# Mutating a nanobody against an Aha1-like domain

The target was a protein containing an Activator of Hsp90 ATPase homologue 1/2-like C-terminal domain, from the Bacteroidota/Chlorobiota group, and the sequence may cover only that domain. The binder was a 117-residue nanobody, numbered here sequentially rather than by an antibody scheme.

Target sequence: MDSFELTCVFPVSASYLYNAWLDSETHSLFTGGMAAIEPRIDSYFTAWNGYITGKIVELDPPKRILMHWRTTDFPAEAENSLLELTLEEISSGCQLTLRHTEIPKGQGSQYLKGWDLHYFIPMKVYFSTLLN

Starting nanobody: EVQLVESGGGLVQPGGSLRLSCAASGGFSLNALVGWFRQAPGKEREFVAAIWISNRATAYADSVKGRFTISADNSKNTAYLQMNSLKPEDTAVYYCAKIEGSWREDWGQGTLVTVSS

Backbone model:
């Protein structure tokens, strides 16, 4: 099993980012890929036109989202990975800490790079426009 | 199928300027994110700047803020990186990338920028 932790700062409140992640329309806008997600424990979600699927496991608004998470690249018999987002208000905005654990062996580096390229960078650009 | 072609690299003295171009053969969709990345010898590729095509919103790495400017011209299917006040640590191969609608990105072949006296 592979795992890692990433940290990124965004120029919005923790509450805003929390709600944006859990909203289908806003999530679709900040990634450029279609998402279907709602803020309800045990609900299923999709992102990136169905490449990503998962289930909401825990919610602690606006501080924490815990999800079971997988992609179409997971082995068919593999269990879902665990994705934890924690959000902290800081002077420059919101610090997001992303912990991704229980990743199928050998796939950790793929998702490490993918979070930066397909989530953090697009999100940083998108959220910058909202404060103006 | 979209191909990205970077140009504008070269040798420049410290304090100098260069403008890089990234031409997209299929253009950029309105929901595309276009980015510049760079890779110095023996180092990992790092983020430099990005722009959303739809609204021109931008973001920059801290190391280049105030010195580099990203822009795009949809009529020419081209994104640009204006690099001012260049430093030796800016020496790298610069890559253009496009992200739209998938968990995959398209990359150009790169253009070399060397900052040396």
């Amino acid at each position: 099993m592979d795992s890692f932790e990433l940290t990124c700062v965004f120029p919005v409140s923790a509450s805003y980012l929390y709600n944006a992640w859990l909203d289908s329309e806003t999530h679709s806008l900040f990634t450029g890929g279609m998402a279907a997600i709602e803020p309800r424990i045990d609900s299923y979600f999709t992102a990136w036109n169905g490449y990503i699927t998962g289930k909401i496991v825990e919610l602690d608004p606006p501080k924490r989202i815990l999800m079971h998470w997988r992609t179409t690249d997971f082995p068919a018999e593999a269990e879902n990975s665990l994705l934890e987002l924690t959000l902290e208000e800081i002077s420059s905005g919101c610090q997001l800490t992303l912990r991704h654990t229980e990743i199928p062996k050998g796939q950790g580096s793929q998702y490490l790079k993918g979070w930066d390229l397909h989530y953090f960078i697009p999100m940083k650009v998108y959220f910058s426009t909202l404060l103006n | 199928e979209v191909q990205l072609v970077e140009s504008g690299g070269g040798l420049v003295q410290p304090g100098g300027s260069l403008r890089l171009s990234c031409a997209a053969s299929g253009g950029f969709s309105l929901n595309a994110l276009v980015g510049w990345f760079r890779q110095a010898p023996g180092k990992e590729r790092e983020f430099v700047a990005a722009i959303w095509i739809s609204n021109r919103a931008t973001a920059y790495a801290d190391s280049v803020k105030g010195r580099f400017t990203i822009s795009a011209d949809n009529s020419k299917n081209t994104a640009y990186l204006q690099m001012n006040s260049l430093k030796p640590e800016d020496t790298a191969v610069y890559y253009c990338a496009k992200i739209e609608g998938s968990w995959r990105e398209d990359w150009g072949q790169g253009t070399l920028v060397t900052v040396s006296s």

The site was largely helical, running across the target's L117, H118, I121, P122, V125 and T129. Beside it lay an aromatic patch including W48, Y51, W115 and Y119, and a short stretch from L29 to G32.

All structures and outcomes here came from prediction, and no binding was measured. Each mutant was compared with the best design so far, called the reference.

## Mutant 1

The first mutation was N to Q at position 31 in CDR1, where the asparagine only grazed the target's G32. Predicted binding was essentially unchanged, and the starting design remained the reference. Glutamine grazed the same residue, so the longer amide apparently found nothing new.

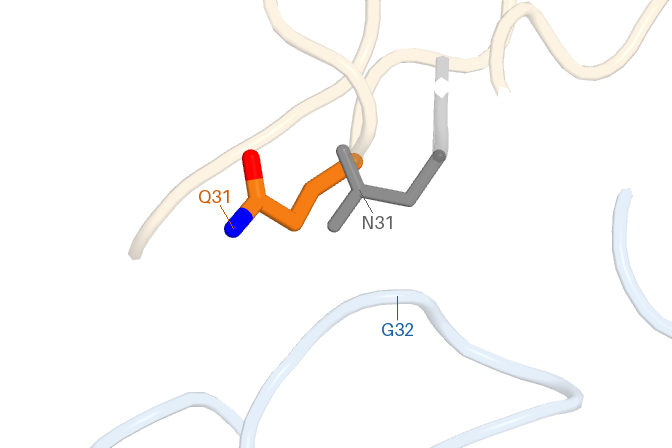
N to Q at position 31 near the target's G32, with the old side chain in gray, the new one in orange and the target in blue. These views use one predicted model apiece and draw its polar contacts as dashes; some don't hold up in repeat predictions, and the text doesn't count them.

## Mutant 2

Also in CDR1, L to F at position 33 replaced a leucine packed against the target's I121, P122 and V125. This mutant was a poorer predicted binder and was dropped. It could not be placed reliably on the target. Phenylalanine kept the hydrophobic character, so its larger, rigid ring may have been the problem.

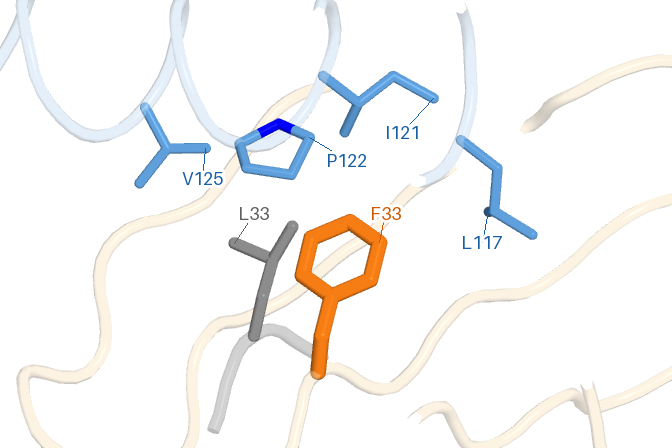
L to F at position 33, with the target's L117, I121, P122 and V125.

## Mutant 3

R to G at position 104 removed a CDR3 side chain that just brushed the target's H118. The mutation was expected to hurt and was not kept. No dependable binding arrangement emerged. Such a light contact hardly explained that, although glycine might have loosened the loop next to the binder's W103, which sat in the aromatic patch.

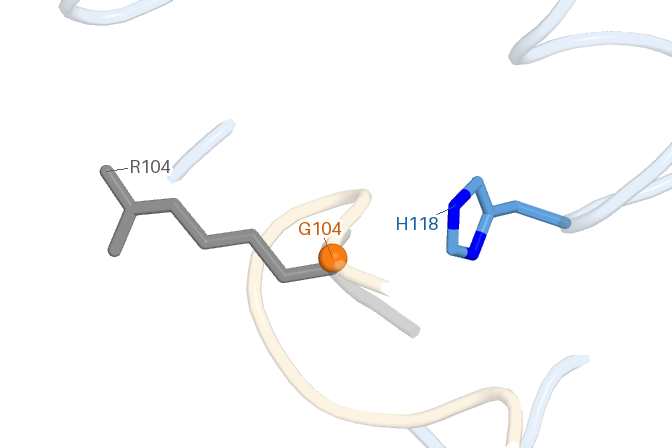
R to G at position 104, beside the target's H118.

## Mutant 4

Next came S to N at position 102, a CDR3 serine in faint contact with the target's W48 and H118. The result was a better predicted binder, which became the reference. Asparagine lightly touched the target's Y51, too little to explain the gain. In later models it hydrogen-bonded to the target's N49, so the amide's reach may have mattered.

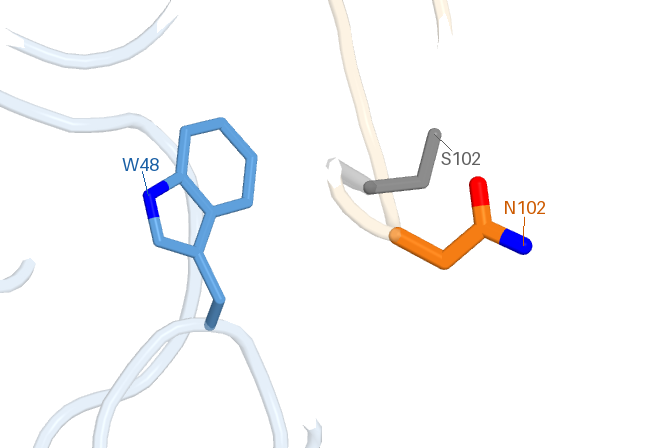
S to N at position 102, near the target's W48.

## Mutant 5

Two CDR2 mutations came together, N to G at position 55 and A to G at position 57. The asparagine had no consistent target contact, while the alanine rested on the target's T129. The pair was expected to help, and both were carried forward.

In the binder, G55 still had no steady partner, and G57 only skimmed the target's V125 and T129. However, the binder's R56 now packed on the target's Y126 and hydrogen-bonded to its L29 backbone, and the binder's T58 backbone bonded to the target's T129. A hydrogen bond from the binder's N31 to the target's G32 backbone disappeared. Glycine allows unusual backbone angles, which perhaps let CDR2 settle differently, but neither mutation could be credited alone.

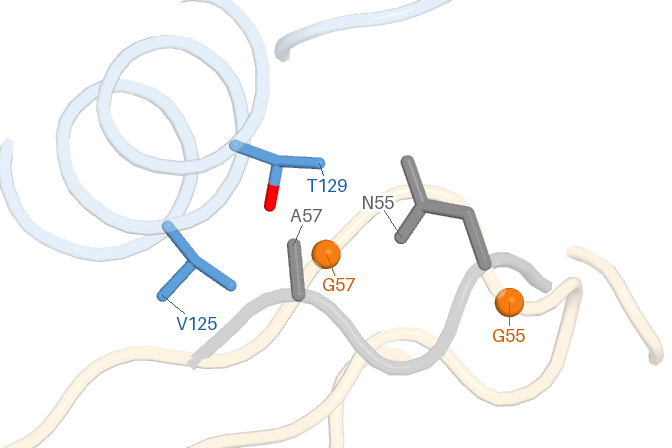
N to G at position 55 and A to G at position 57, with the target's V125 and T129.

## Mutant 6

In CDR3, R to T at position 104 was combined with E to F at position 105. The arginine had brushed the target's H118, while the glutamate hydrogen-bonded to that histidine and packed on L117. This was a much poorer predicted binder, so the reference stood. Its position on the target was uncertain. Phenylalanine could not supply the glutamate's hydrogen bond, but threonine may also have disturbed the loop.

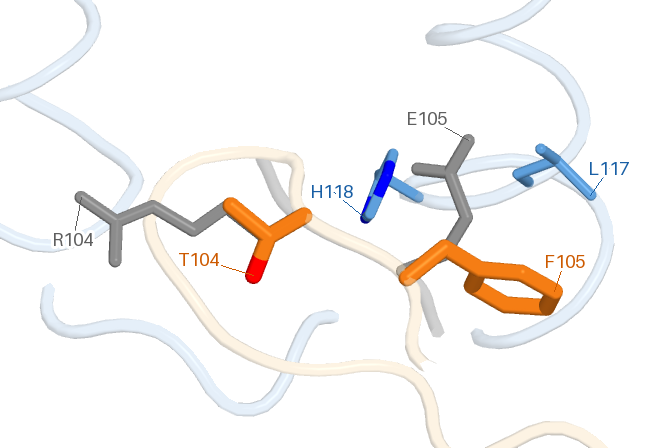
R to T at position 104 and E to F at position 105, with the target's L117 and H118.

## Mutant 7

L to Q at position 33 put an amide where leucine had lain against the target's I121, P122 and V125. It was expected to hurt badly and was discarded. The model gave no trustworthy complex. Together with the phenylalanine result, this suggested that the nonpolar patch preferred a side chain both hydrophobic and moderate in size.

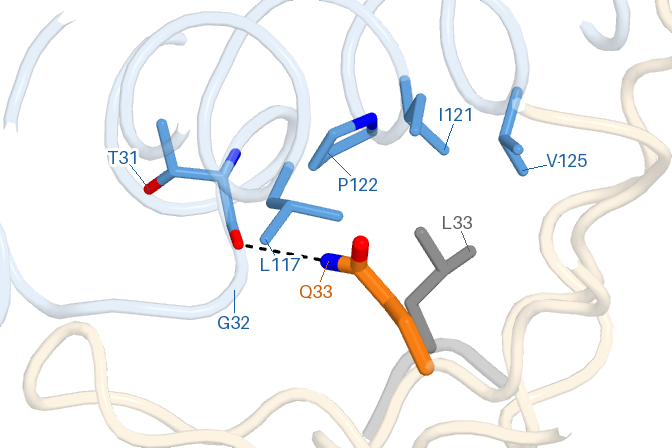
L to Q at position 33, with the target's T31, G32, L117, I121, P122 and V125.

## Mutant 8

W to R at position 52 changed a well-connected CDR2 residue. In the reference, the tryptophan packed on the target's F30, T31, G32, P122 and V125 and hydrogen-bonded to the P122 backbone. The mutant was a far better predicted binder and took over as the reference.

Arginine hydrogen-bonded to the backbone of the target's F30 and T31. Carbonyls at the end of a helix are good partners for a guanidinium group, which may explain why it outdid the ring. Elsewhere, the binder's A59 gained packing on the target's K124, and its W103 on the target's Y111. The binder's T58 switched its backbone bond from the target's T129 to S128, and its R56 let go of the target's L29 and Y126.

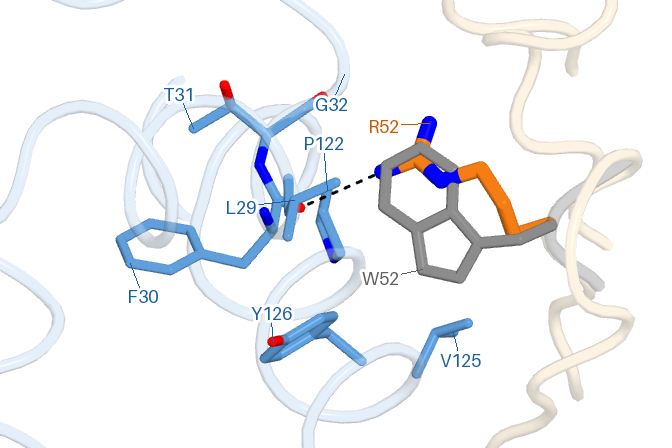
W to R at position 52, with the target's L29 to G32, P122, V125 and Y126.

## Mutant 9

This CDR3 mutant paired E to D at position 100 with R to S at position 104. The glutamate had no lasting contact, and the arginine skimmed the target's H118. The pair was expected neither to help nor to hurt, and was not adopted. Aspartate grazed the target's W48 and serine still skimmed H118, while the binder's E105 lost its packing on that histidine. Arginine thus seemed dispensable at 104, at least alongside D100.

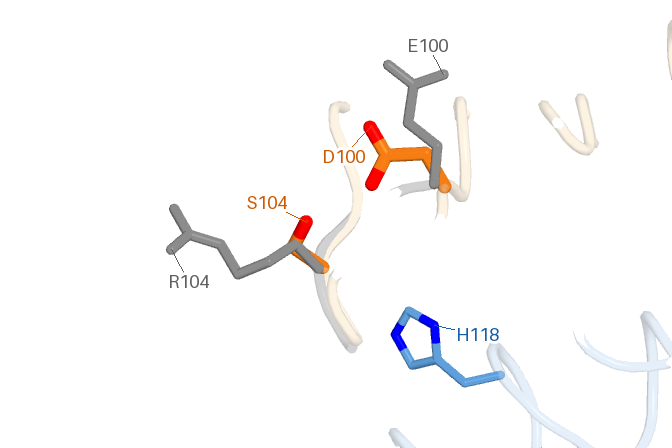
E to D at position 100 and R to S at position 104, with the target's H118.

## Mutant 10

I to V at position 53 shortened a CDR2 residue with no regular target contact. It made no real difference to predicted binding, and isoleucine stayed. Valine had no steady contact either, as might be expected of a conservative swap away from the target.

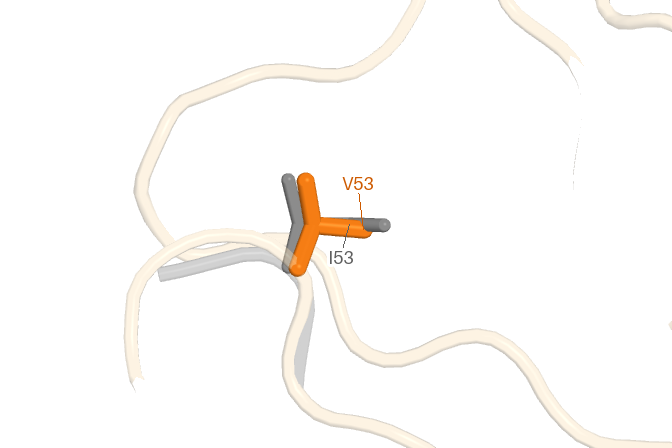
I to V at position 53, with no target residue near enough to show.

## Mutant 11

R to L at position 104, by itself, replaced the arginine that brushed the target's H118. A much poorer predicted binder resulted, and it was set aside.

Leucine packed on the target's Q110, and the binder's N31 regained its bond to the target's G32 backbone. However, the binder's E105 lost both its hydrogen bond and its packing with the target's H118, and its R52 lost the bond to the target's T31. A hydrophobic residue here may have pulled the nanobody out of register. The results at 104 hinted that it influenced how CDR3 sat, despite touching little.

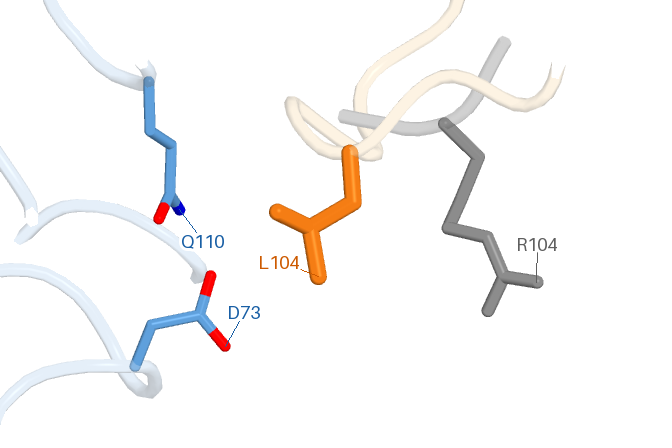
R to L at position 104, with the old binder laid onto the new pose and the target's D73 and Q110 shown.

## Mutant 12

R to Q at position 52 came with E to D at position 105. The arginine had bonded to the target's F30 and T31 backbone, and the glutamate had packed on its L117 and H118 and bonded to the latter. Together the mutations were expected to hurt severely, and neither was kept.

Glutamine merely grazed the target's V125. Aspartate formed a salt bridge with the target's K113 instead, and the binder's W103 backbone bonded to the target's Q110. Both shorter side chains may have lacked the reach for the old partners, though their effects could not be separated.

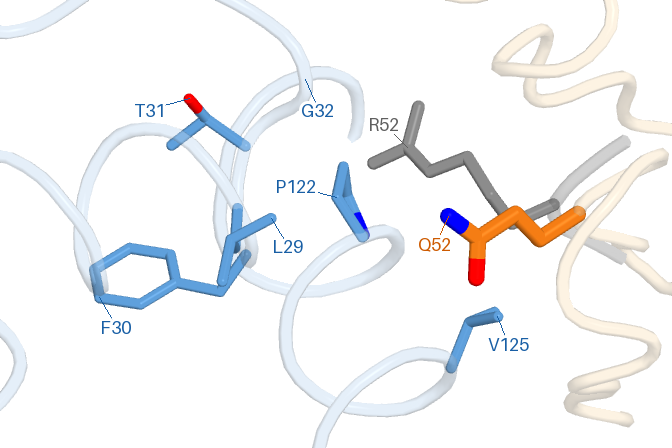
R to Q at position 52, with the target's L29 to G32, P122 and V125.

## Mutant 13

N to R at position 31 added a charge where asparagine had grazed the target's G32. As a predicted binder it was about level with the reference, which was retained. Arginine touched the target's S28 and G32 only lightly. As with glutamine, this position appeared too peripheral to matter much.

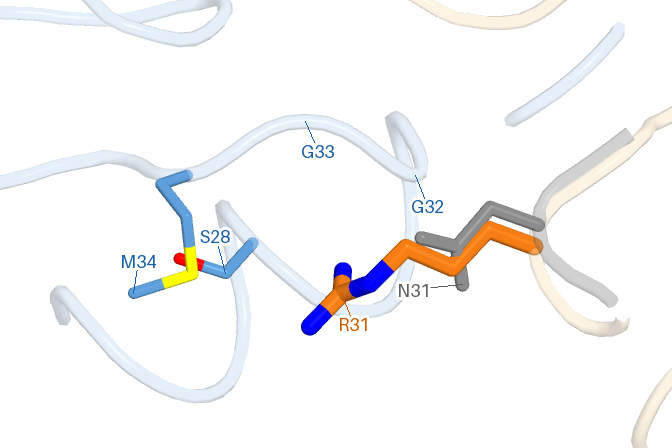
N to R at position 31, with the target's S28, G32, G33 and M34.

## Mutant 14

N to Y at position 102 replaced the asparagine that by now hydrogen-bonded to the target's N49. No clear change in binding was predicted, so asparagine remained. Tyrosine packed on the target's N49 and Y51, while the binder's W103 lost contact with the target's Y111. The new packing may have roughly offset what was given up.

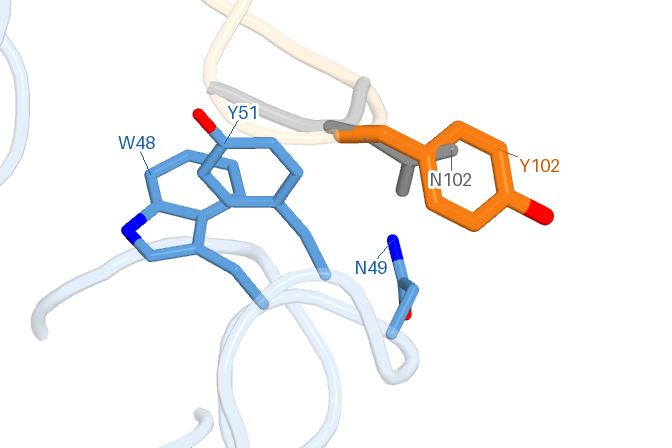
N to Y at position 102, with the target's W48, N49 and Y51.

## Mutant 15

W to R at position 103 was paired with E to D at position 105. The tryptophan had nestled among the target's W48, Y51, I52, Y111, G114, W115, H118 and Y119, and the glutamate had engaged its L117 and H118. The mutant was a far poorer predicted binder and was rejected.

Arginine kept only the packing on the target's W48 and Y51, adding a salt bridge to its D73. Aspartate still bonded to the target's H118 but no longer packed, and the binder's R52 lost its bond to the target's T31. Emptying much of the aromatic pocket was a plausible cause, although aspartate may have contributed.

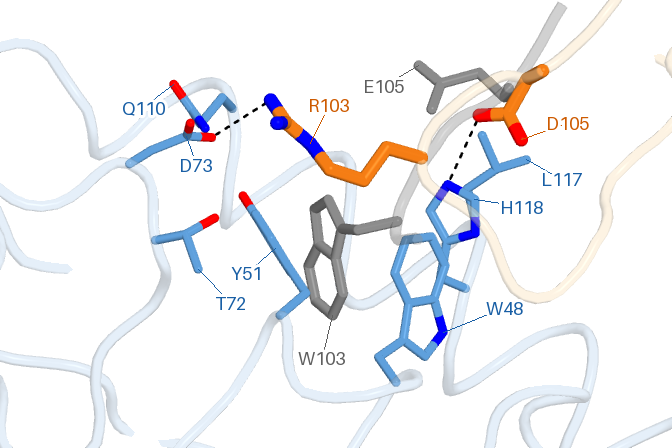
W to R at position 103 and E to D at position 105, with the target's W48, Y51, T72, D73, Q110, L117 and H118.

## The best design and what the target wanted

The best design was mutant 8, carrying W to R at position 52, N to G at 55, A to G at 57 and S to N at 102. It was a far better predicted binder than the start, with a confidently modelled interface.

Final nanobody: EVQLVESGGGLVQPGGSLRLSCAASGGFSLNALVGWFRQAPGKEREFVAAIRISGRGTAYADSVKGRFTISADNSKNTAYLQMNSLKPEDTAVYYCAKIEGNWREDWGQGTLVTVSS

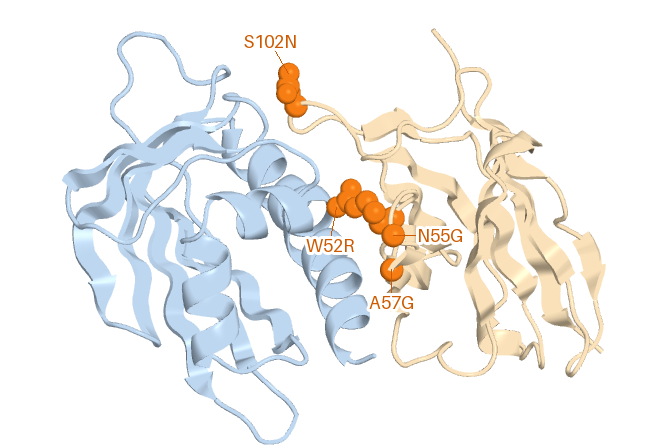
The final complex, with the target in pale blue, the binder in pale orange and side chains that differ from the start as orange spheres.

The predictions favored hydrophobic cover for the target's helical face, with the binder's L33 on the target's P122 and V125. The binder's F37, F47, A59, I99 and W107, never mutated, covered the rest from the target's L117 to V125. The aromatic pocket appeared to suit tryptophan at 103, with glutamate at 105 reaching the target's H118, although both were only changed in double mutants.

Around that core, the predictions favored arginine at binder position 52 to meet the target's F30 and T31 backbone, the glycine pair at 55 and 57, and asparagine or tyrosine at 102. Positions 31 and 53 tolerated what was tried. The models argued against a bulky ring or polar amide at 33, glycine or leucine at 104, and trading established packing and hydrogen bonds for a new salt bridge.